# Reading a minibinder interface on an RloB family protein

A tyrosine on one of the target's strands offers a binder both an aromatic ring and a hydrogen-bonding hydroxyl. It belongs to an RloB family protein from Longimicrobium, whose sequence here may cover just one domain. The binder is a 94-residue minibinder with two helices.

Target: MARRDARRDSGRALQRRGPTRDPLPYILVVCEGKVTEPQYINGFKIAHGVTTVRLDIHSSSGNPLGLVERAIELRDESVRDARRADDENLAYDQAWCVVDVDEHPRLDEARALAARSRIELAVSNPCFELWLLLHFADQTGHLSCSAAVTALRRHLSGYDKHLRFGDLANGYEDAVRRARALDKNQEKHGAAGGNPSTGVHGLMECIRQNGQSARLER

Starting design: SEELKKKLKELKEQLEQVEKDYKALKAEFKERIKRVKAEAGDADDDDDDDDPEEQLKKIKAKLKGLKHSAEFLEDLLEQIEFAKEEIERVERKL

Predicted starting complex, target first:
Amino acid sequence: MARRDARRDSGRALQRRGPTRDPLPYILVVCEGKVTEPQYINGFKIAHGVTTVRLDIHSSSGNPLGLVERAIELRDESVRDARRADDENLAYDQAWCVVDVDEHPRLDEARALAARSRIELAVSNPCFELWLLLHFADQTGHLSCSAAVTALRRHLSGYDKHLRFGDLANGYEDAVRRARALDKNQEKHGAAGGNPSTGVHGLMECIRQNGQSARLER
Amino acid sequence: SEELKKKLKELKEQLEQVEKDYKALKAEFKERIKRVKAEAGDADDDDDDDDPEEQLKKIKAKLKGLKHSAEFLEDLLEQIEFAKEEIERVERKL
């Protein structure tokens, strides 16, 4: 056991502790879906052995603006809890929302609120299933969410919003590359965030990179 | 194949690291439980000017922290089981 600090600092967890393990990065993720997104994110963390990032995944129904408001509420409560417990490990270090464009009004309001409130957005146009599809194939043309689901089912027979990350794992690096290419293409045409595009790679790489950085410090 | 042997080495290193992290975090969790118990028993030693409602909020926040730590330990156990299963799968291919 490395040096352990047994002192009782005036009850403040937000104060520097002795030289035990440093606090792990704590990331809040608020998802629109109750099944698919949480299963994907948890499966990713497990498959990549990400032991150095804590994730708190919530599902919330509603439009993108409501998800951002929920993320702000949860983050603010985490800060209050951290202060009350004197424990900085209770406060989130980052907060993300995973949202779809298809069938959701008020996305512009959600983007504006997220920007001024420092909430990160992983936006999929038309929907999260585009991100899943990119694990198996390119998709450069416009498509509806139902078309993305249909295309995905050609690779994931019987897909019904439930998934096992193991079925996607071999395609992860390709998915990141393809998603980045879509972002560049949309930006080139003055259509950042247009169909198709997905920002989920940003969230997943954030989790992976924070895990690598925290492990190196330990 | 050489690719499978490399994959196996990476999985074994992953398993070793996850087990090490689990043991360390479990020890920290036990110490955190002791601290929360001590703070609950020493509530009378704190400033008596504290509002009883605020004292309850402080205790609830500390209990939330314990719940959070327990959930993280469960996550690490799942990662351990995943790594063991993948190692077996790769070993069968060799």
């Amino acid at each position: 056991m490395a040096r352990r600090d047994a002192r009782r600092d005036s009850g403040r967890a937000l104060q520097r502790r002795g030289p035990t393990r440093d606090p792990l990065p704590y990331i809040l993720v608020v998802c629109e879906g109750k099944v698919t997104e949480p299963q994907y994110i948890n499966g990713f963390k497990i498959a990549h052995g990400v032991t150095t990032v804590r994730l708190d995944i919530h599902s919330s129904s509603g439009n993108p603006l409501g998800l951002v408001e929920r993320a702000i509420e949860l983050r603010d409560e985490s800060v209050r809890d951290a202060r009350r417990a004197d424990d900085e490990n209770l406060a989130y270090d980052q907060a993300w929302c995973v949202v779809d464009v298809d069938e959701h009004p008020r996305l512009d309001e959600a983007r504006a609120l997220a920007a001024r409130s420092r909430i990160e957005l992983a936006v999929s146009n038309p929907c999260f299933e585009l991100w899943l599809l990119l694990h198996f194939a390119d998709q450069t043309g416009h498509l509806s969410c139902s078309a993305a689901v249909t295309a995905l089912r050609r690779h994931l027979s019987g897909y019904d919003k439930h998934l096992r990350f193991g079925d996607l794992a071999n395609g992860y690096e390709d998915a990141v590359r393809r998603a980045r290419a879509l972002d560049k293409n949309q930006e080139k045409h003055g259509a950042a965030g247009g169909n198709p595009s997905t920002g989920v790679h940003g969230l997943m790489e954030c989790i992976r990179q924070n895990g690598q950085s925290a492990r190196l410090e330990r | 194949s050489e690719e499978l042997k490399k994959k196996l080495k990476e999985l074994k290193e992953q398993l070793e690291q996850v087990e090490k992290d689990y043991k360390a975090l479990k020890a920290e969790f036990k110490e955190r439980i002791k601290r929360v118990k001590a703070e609950a028993g020493d509530a009378d030693d704190d400033d008596d000017d504290d509002d009883p409602e605020e004292q309850l909020k402080k205790i609830k926040a500390k209990l939330k922290g314990l719940k959070h730590s327990a959930e993280f330990l469960e996550d690490l156990l799942e990662q351990i089981e995943f790594a063991k299963e993948e190692i077996e799968r790769v070993e069968r291919k060799l």

All structures and outcomes here come from computation, and none is measured. Each round edits the binder and compares the result with the template, the best design so far.

## Round 1

Problem: H68Q alters helix 2, where His68 lies against target Tyr26 and hydrogen-bonds to it. Which way does predicted binding move?

Solution: Upward, and the variant becomes the template. Gln68 keeps both interactions, while the binder shifts and its Lys64 stops resting on target Asp81. A flexible amide may fit more comfortably than a ring, though the contacts leave the gain unexplained.

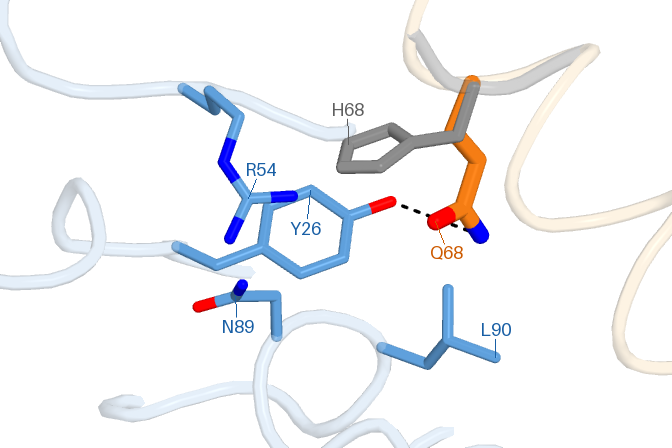
H68Q near target Tyr26 and Arg54, with the old side chain gray, the new one orange and target residues blue. Dashes in these pictures mark polar contacts in a single prediction; a bond that most other predictions lack is treated as absent in the text.

## Round 2

Problem: Q68D replaces the glutamine that hydrogen-bonds to target Tyr26. Keep or toss?

Solution: Toss; predicted binding worsens sharply. Asp68 only grazes target Tyr26 and Leu90, and binder Lys64 loses its salt bridge to target Asp81. Aspartate is probably too short, and its charge may be unwelcome near the target's acidic residues.

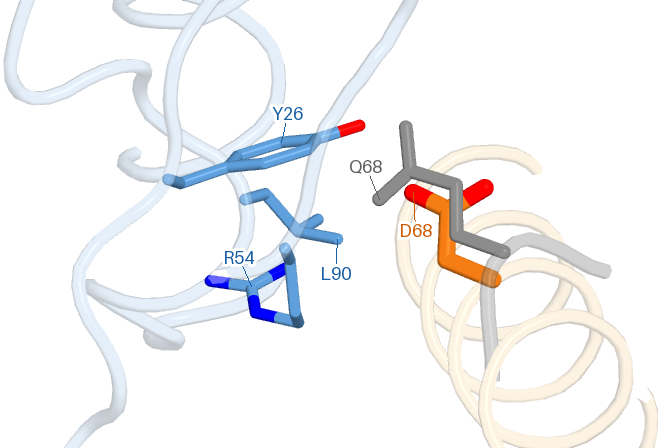
Q68D with target Tyr26, Arg54 and Leu90.

## Round 3

Problem: On helix 2, Gln79 touches target Ile46 and Gly49 and hydrogen-bonds to the Val50 backbone. What is the impact of Q79M?

Solution: Predicted binding strength increases, and the edit joins the template. Met79 lies across target Lys45, Ile46, Gly49 and Val50, while binder Gln14 gains contact with target His48. Broader nonpolar contact seems to outweigh the lost hydrogen bond.

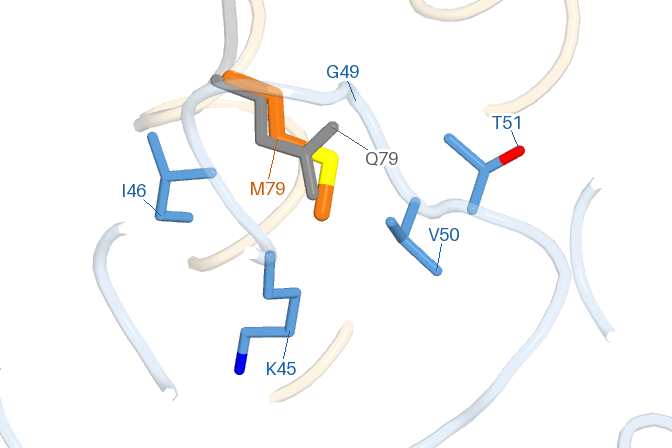
Q79M with target Lys45, Ile46, Gly49, Val50 and Thr51.

## Round 4

Problem: Arg32 on helix 1 only brushes target Arg17, Asp87 and Asn89. Is R32K good or bad for binding?

Solution: Neither, by prediction, so the template stands. Lys32 forms a salt bridge with target Asp87, but an exposed charge pair may gain little over contact with water.

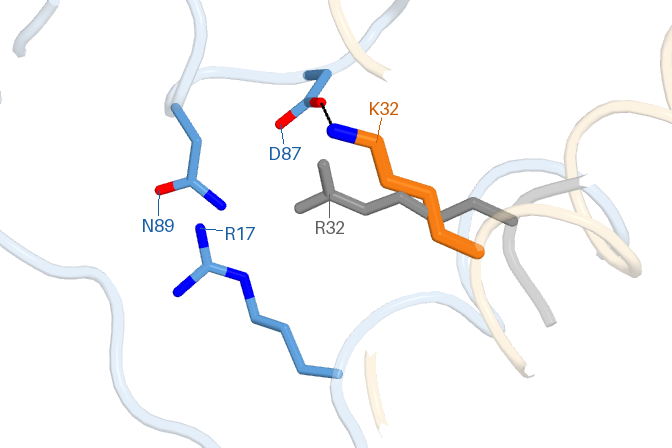
R32K with target Arg17, Asp87 and Asn89.

## Round 5

Problem: On helix 2, Lys62 touches target Ala85, and Phe82 covers target Ile46 and Ala47. Do K62F and F82Y together gain or lose affinity?

Solution: Neither; predicted affinity is conserved, and neither edit is kept. Both new residues retain the old partners, though binder Ala61 loses contact with target Ala85. The added ring and hydroxyl apparently find little to use.

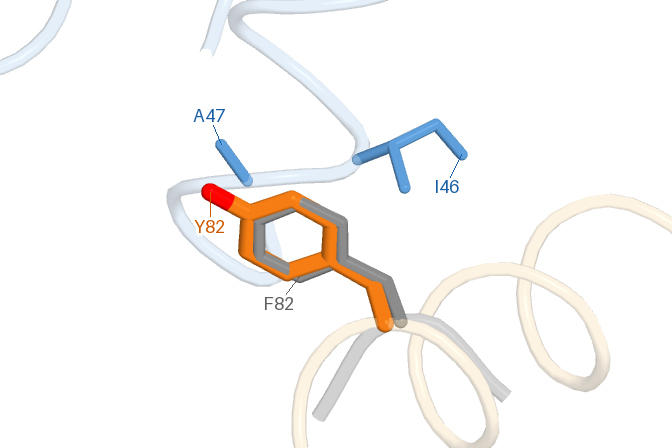
F82Y with target Ile46 and Ala47.

## Round 6

Problem: Glu78 on helix 2 rests against target Ile46. In which direction does E78M move binding?

Solution: The prediction shows no clear change, and Glu78 stays. Methionine touches the same isoleucine, suggesting that the carbon stem of either side chain suffices.

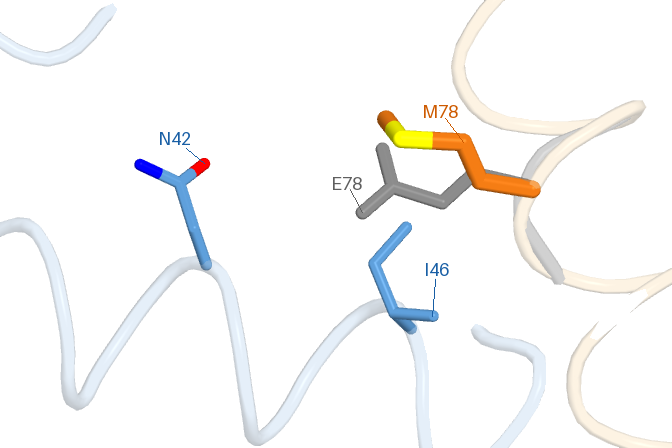
E78M with target Asn42 and Ile46.

## Round 7

Problem: Phe72 on helix 2 contacts target Leu24, Thr51 and Arg54. F72V: keep or toss?

Solution: Toss; predicted binding worsens. Val72 retains only target Arg54. The small, branched side chain probably cannot span this surface as a ring does.

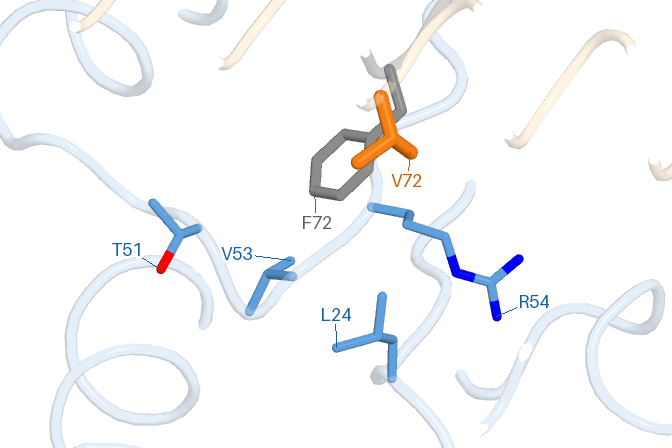
F72V with target Leu24, Thr51, Val53 and Arg54.

## Round 8

Problem: Glu28 on helix 1 has no consistent target partner. Identify the impact of E28M.

Solution: Predicted binding strength is essentially unaffected, and Glu28 stays. Methionine finds no lasting partner either, so its nonpolar surface likely goes unused.

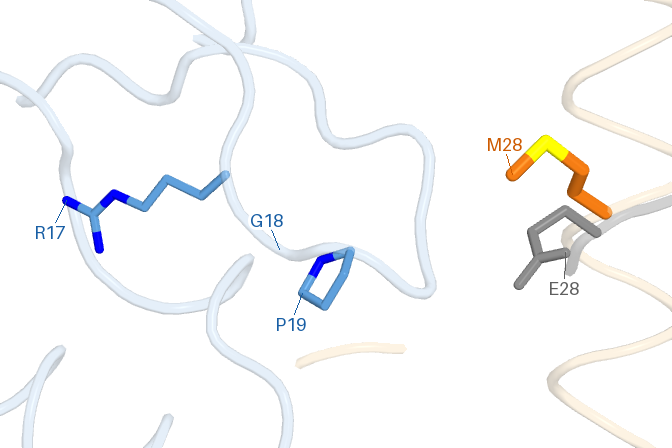
E28M with target Arg17, Gly18 and Pro19.

## Round 9

Problem: Ala24 on helix 1 makes no stable target contact, while Phe72 touches target Leu24, Thr51 and Arg54. Are A24E and F72H together good or bad?

Solution: Good for predicted binding, and both enter the template. Glu24 forms a salt bridge with target Arg218. His72 gives up target Leu24 but stays against Thr51 and Arg54, adding hydrogen bonds to Lys45 and the Thr51 backbone.

Elsewhere, binder Leu25 meets target Leu24, binder Lys64 pairs with target Glu77, and binder Met79 reaches target Thr51. Binder Gln14 leaves target His48 and Gly49. The new charge pair and the polar ring could each help, but neither can be credited alone.

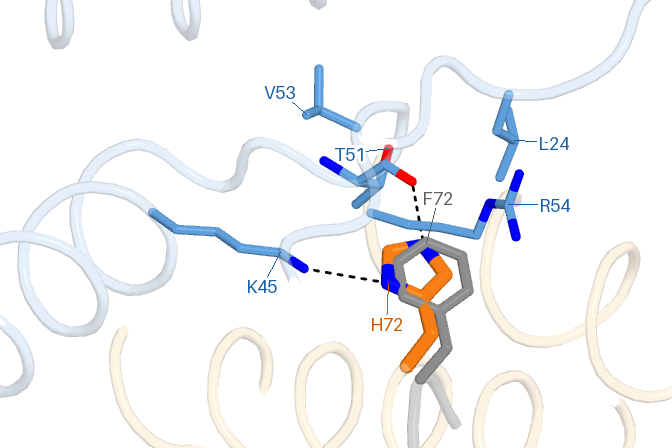
F72H with target Leu24, Lys45, Thr51 and Arg54.

## Round 10

Problem: Lys62 on helix 2 leans on target Ala85. Does K62R gain or lose affinity?

Solution: Neither; expected affinity holds, and lysine stays. Arginine makes the same contact, and alanine offers no charged group that might distinguish the two.

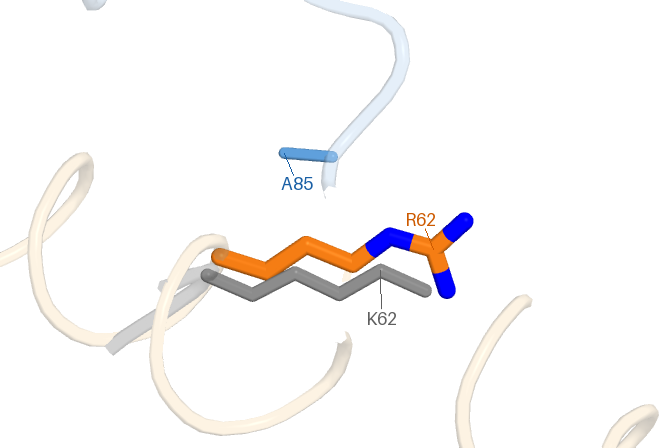
K62R with target Ala85.

## Round 11

Problem: Binder Glu54 on helix 2 forms a salt bridge with target Arg84. Which way does E54D move binding?

Solution: Predicted binding stays about level, and the template is unchanged. The shorter aspartate holds no regular contact, which suggests that this bridge contributes little.

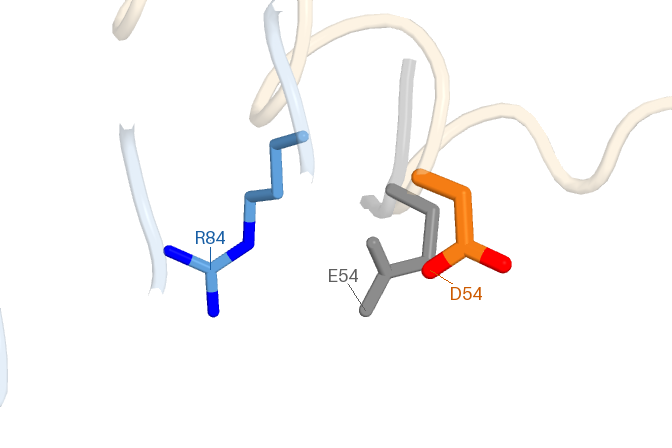
E54D with target Arg84.

## Round 12

Problem: Leu25 on helix 1 touches target Leu24, and Lys57 on helix 2 lies against the like-charged target Arg84. L25I with K57E: keep or toss?

Solution: Either would do, as predicted binding is about the same; the template stands. Ile25 only skims target Leu24, Thr51 and Arg218, and Glu57 scarcely reaches target Arg84. Both original contacts may be minor, or the effects may cancel.

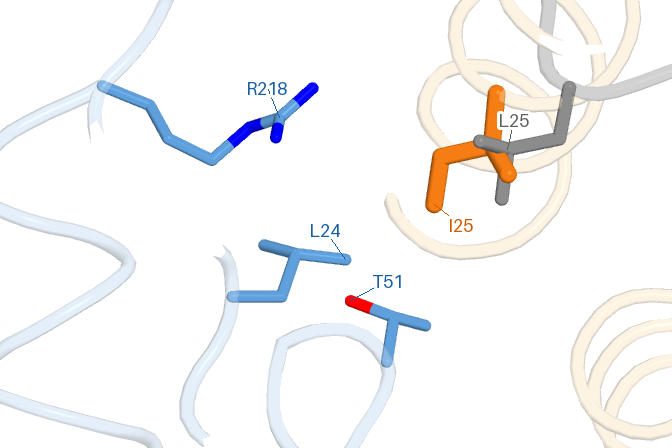
L25I with target Leu24, Thr51 and Arg218.

## Round 13

Problem: K57E alone reverses the charge lying against target Arg84. What is its impact?

Solution: Computed binding strength holds steady, and Lys57 stays. Glu57 makes only glancing contact and no salt bridge. Any relief from repulsion may be offset by lost packing.

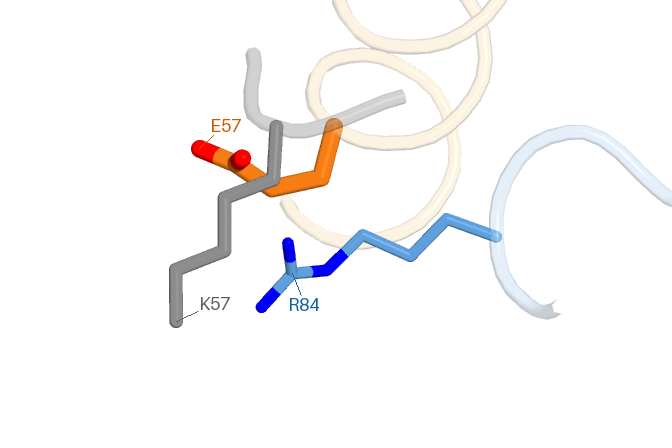
K57E with target Arg84.

## Round 14

Problem: K57E and E78M alter the helix 2 residues touching target Arg84 and Ile46, respectively. Good or bad?

Solution: Neither, in the prediction, and the pair is set aside. Glu57 again hardly meets the arginine, and Met78 keeps the isoleucine contact. Each behaves as it does alone.

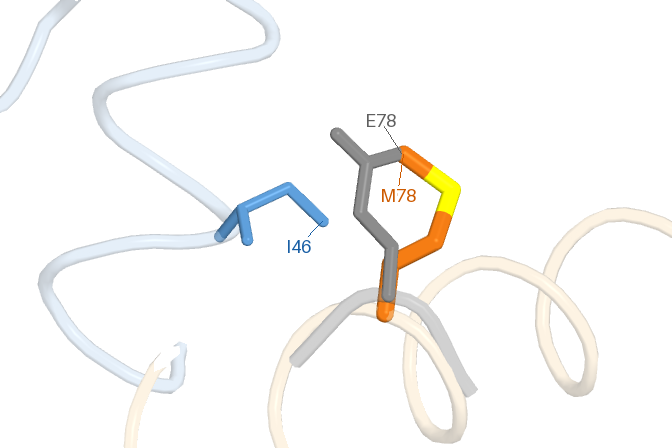
E78M with target Ile46.

## Round 15

Problem: On helix 2, Ala61 touches target Asp81, and Gln68 hydrogen-bonds to target Tyr26. Do A61I and Q68K gain or lose affinity?

Solution: Neither; modelled affinity is conserved, as is the template. Ile61 spreads over target Asp81, Arg84 and Ala85, while binder Lys57 leaves Arg84. Lys68 trades target Tyr26 for a salt bridge with target Asp56. These gains and losses may balance, and that acidic neighbor could help explain why aspartate fares poorly at binder position 68.

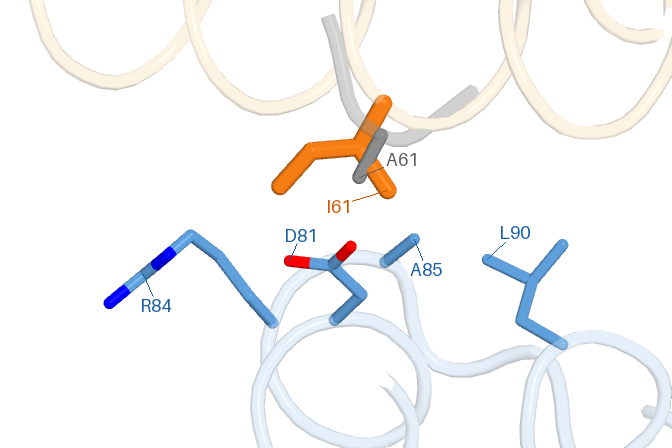
A61I with target Asp81, Arg84, Ala85 and Leu90.

## Round 16

Problem: Binder Gln17 on helix 1 rests on target Arg215, and Phe82 covers target Ile46 and Ala47. Which way do Q17T and F82Y move binding?

Solution: No clear movement is predicted, and neither is adopted. The shorter Thr17 only brushes target Arg215, while Tyr82 keeps both partners. Either aromatic ring seems adequate there.

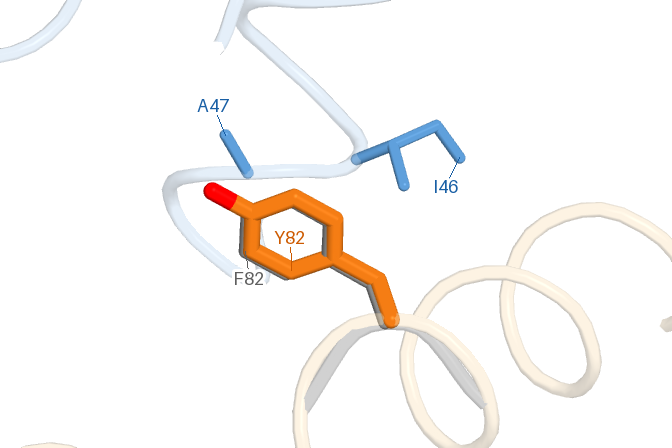
F82Y with target Ile46 and Ala47.

## Round 17

Problem: Leu25 touches target Leu24, and Leu76 on helix 2 touches target Thr51. L25I with L76I: keep or toss?

Solution: Either; predicted binding is much the same, so the leucines stay. Ile25 again makes only light contacts, while Ile76 retains target Thr51. The change in branching appears tolerable.

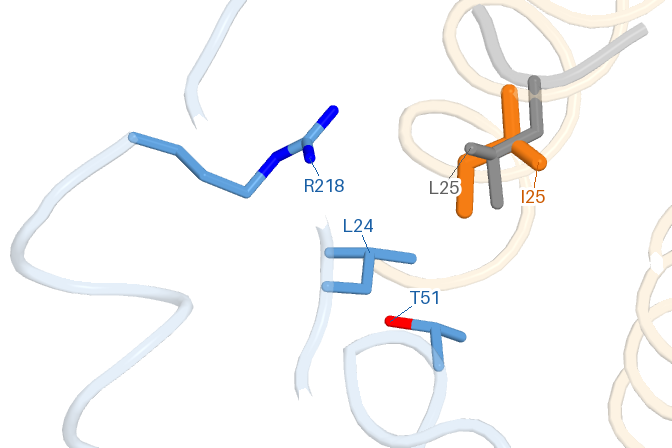
L25I with target Leu24, Thr51 and Arg218.

## Round 18

Problem: On helix 1, binder Asp21 touches and hydrogen-bonds to target Thr51 and pairs with target Arg215. In this template, Glu28 forms salt bridges with target Arg21 and Arg218. Identify the impact of D21Q with E28W.

Solution: Predicted binding strength falls steeply, and both edits are discarded. Gln21 still touches target Thr51 and Trp28 touches target Arg21, but the hydrogen bond and salt bridges vanish. The binder also loses contacts from Gln17, Leu25 and Lys64, while its Gln14 regains target Gly49.

Removing acids that face arginines is a likely cause, though tryptophan's bulk may contribute and neither edit is isolated. The harmless E28M of round 8 is no guide, because Glu28 lacks these partners in that earlier template.

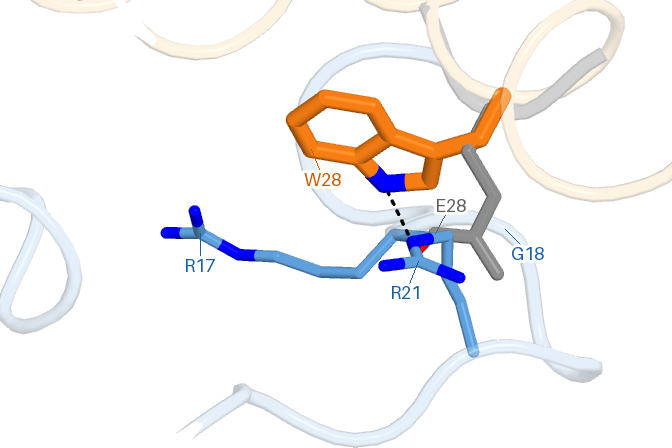
E28W with target Arg17, Gly18 and Arg21, the old binder overlaid on the new pose.

## What the target wants

The overall best design comes from round 9 and carries A24E, H68Q, F72H and Q79M. Its predicted binding is far better than the starting design's, and its interface is modelled with confidence.

Final design: SEELKKKLKELKEQLEQVEKDYKELKAEFKERIKRVKAEAGDADDDDDDDDPEEQLKKIKAKLKGLKQSAEHLEDLLEMIEFAKEEIERVERKL

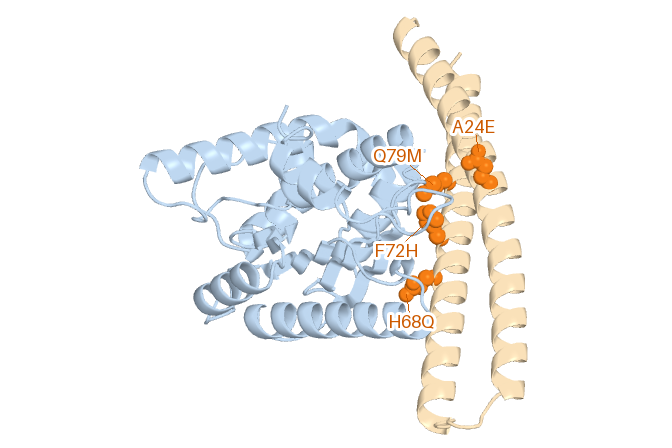
The final complex, with the target pale blue, the binder pale orange and side chains that differ from the start as orange spheres.

On binder helix 2, the predictions favor glutamine at 68, long enough to hydrogen-bond with target Tyr26, and a flexible nonpolar methionine at 79, spanning target Lys45, Ile46 and the loop through Thr51. At 72 they favor a ring against target Thr51 and Arg54, with histidine's benefit seen only alongside A24E.

On helix 1, they favor acids at 21, 24 and 28 facing target Arg215, Arg218 and Arg21, although their individual contributions remain unresolved. Binder positions 32, 54, 57, 62, 78 and 82 tolerate the replacements tried without a clear gain.

The predictions argue against a short acid at 68, a small branched residue at 72, and replacing the acids at 21 and 28 together with neutral, larger side chains.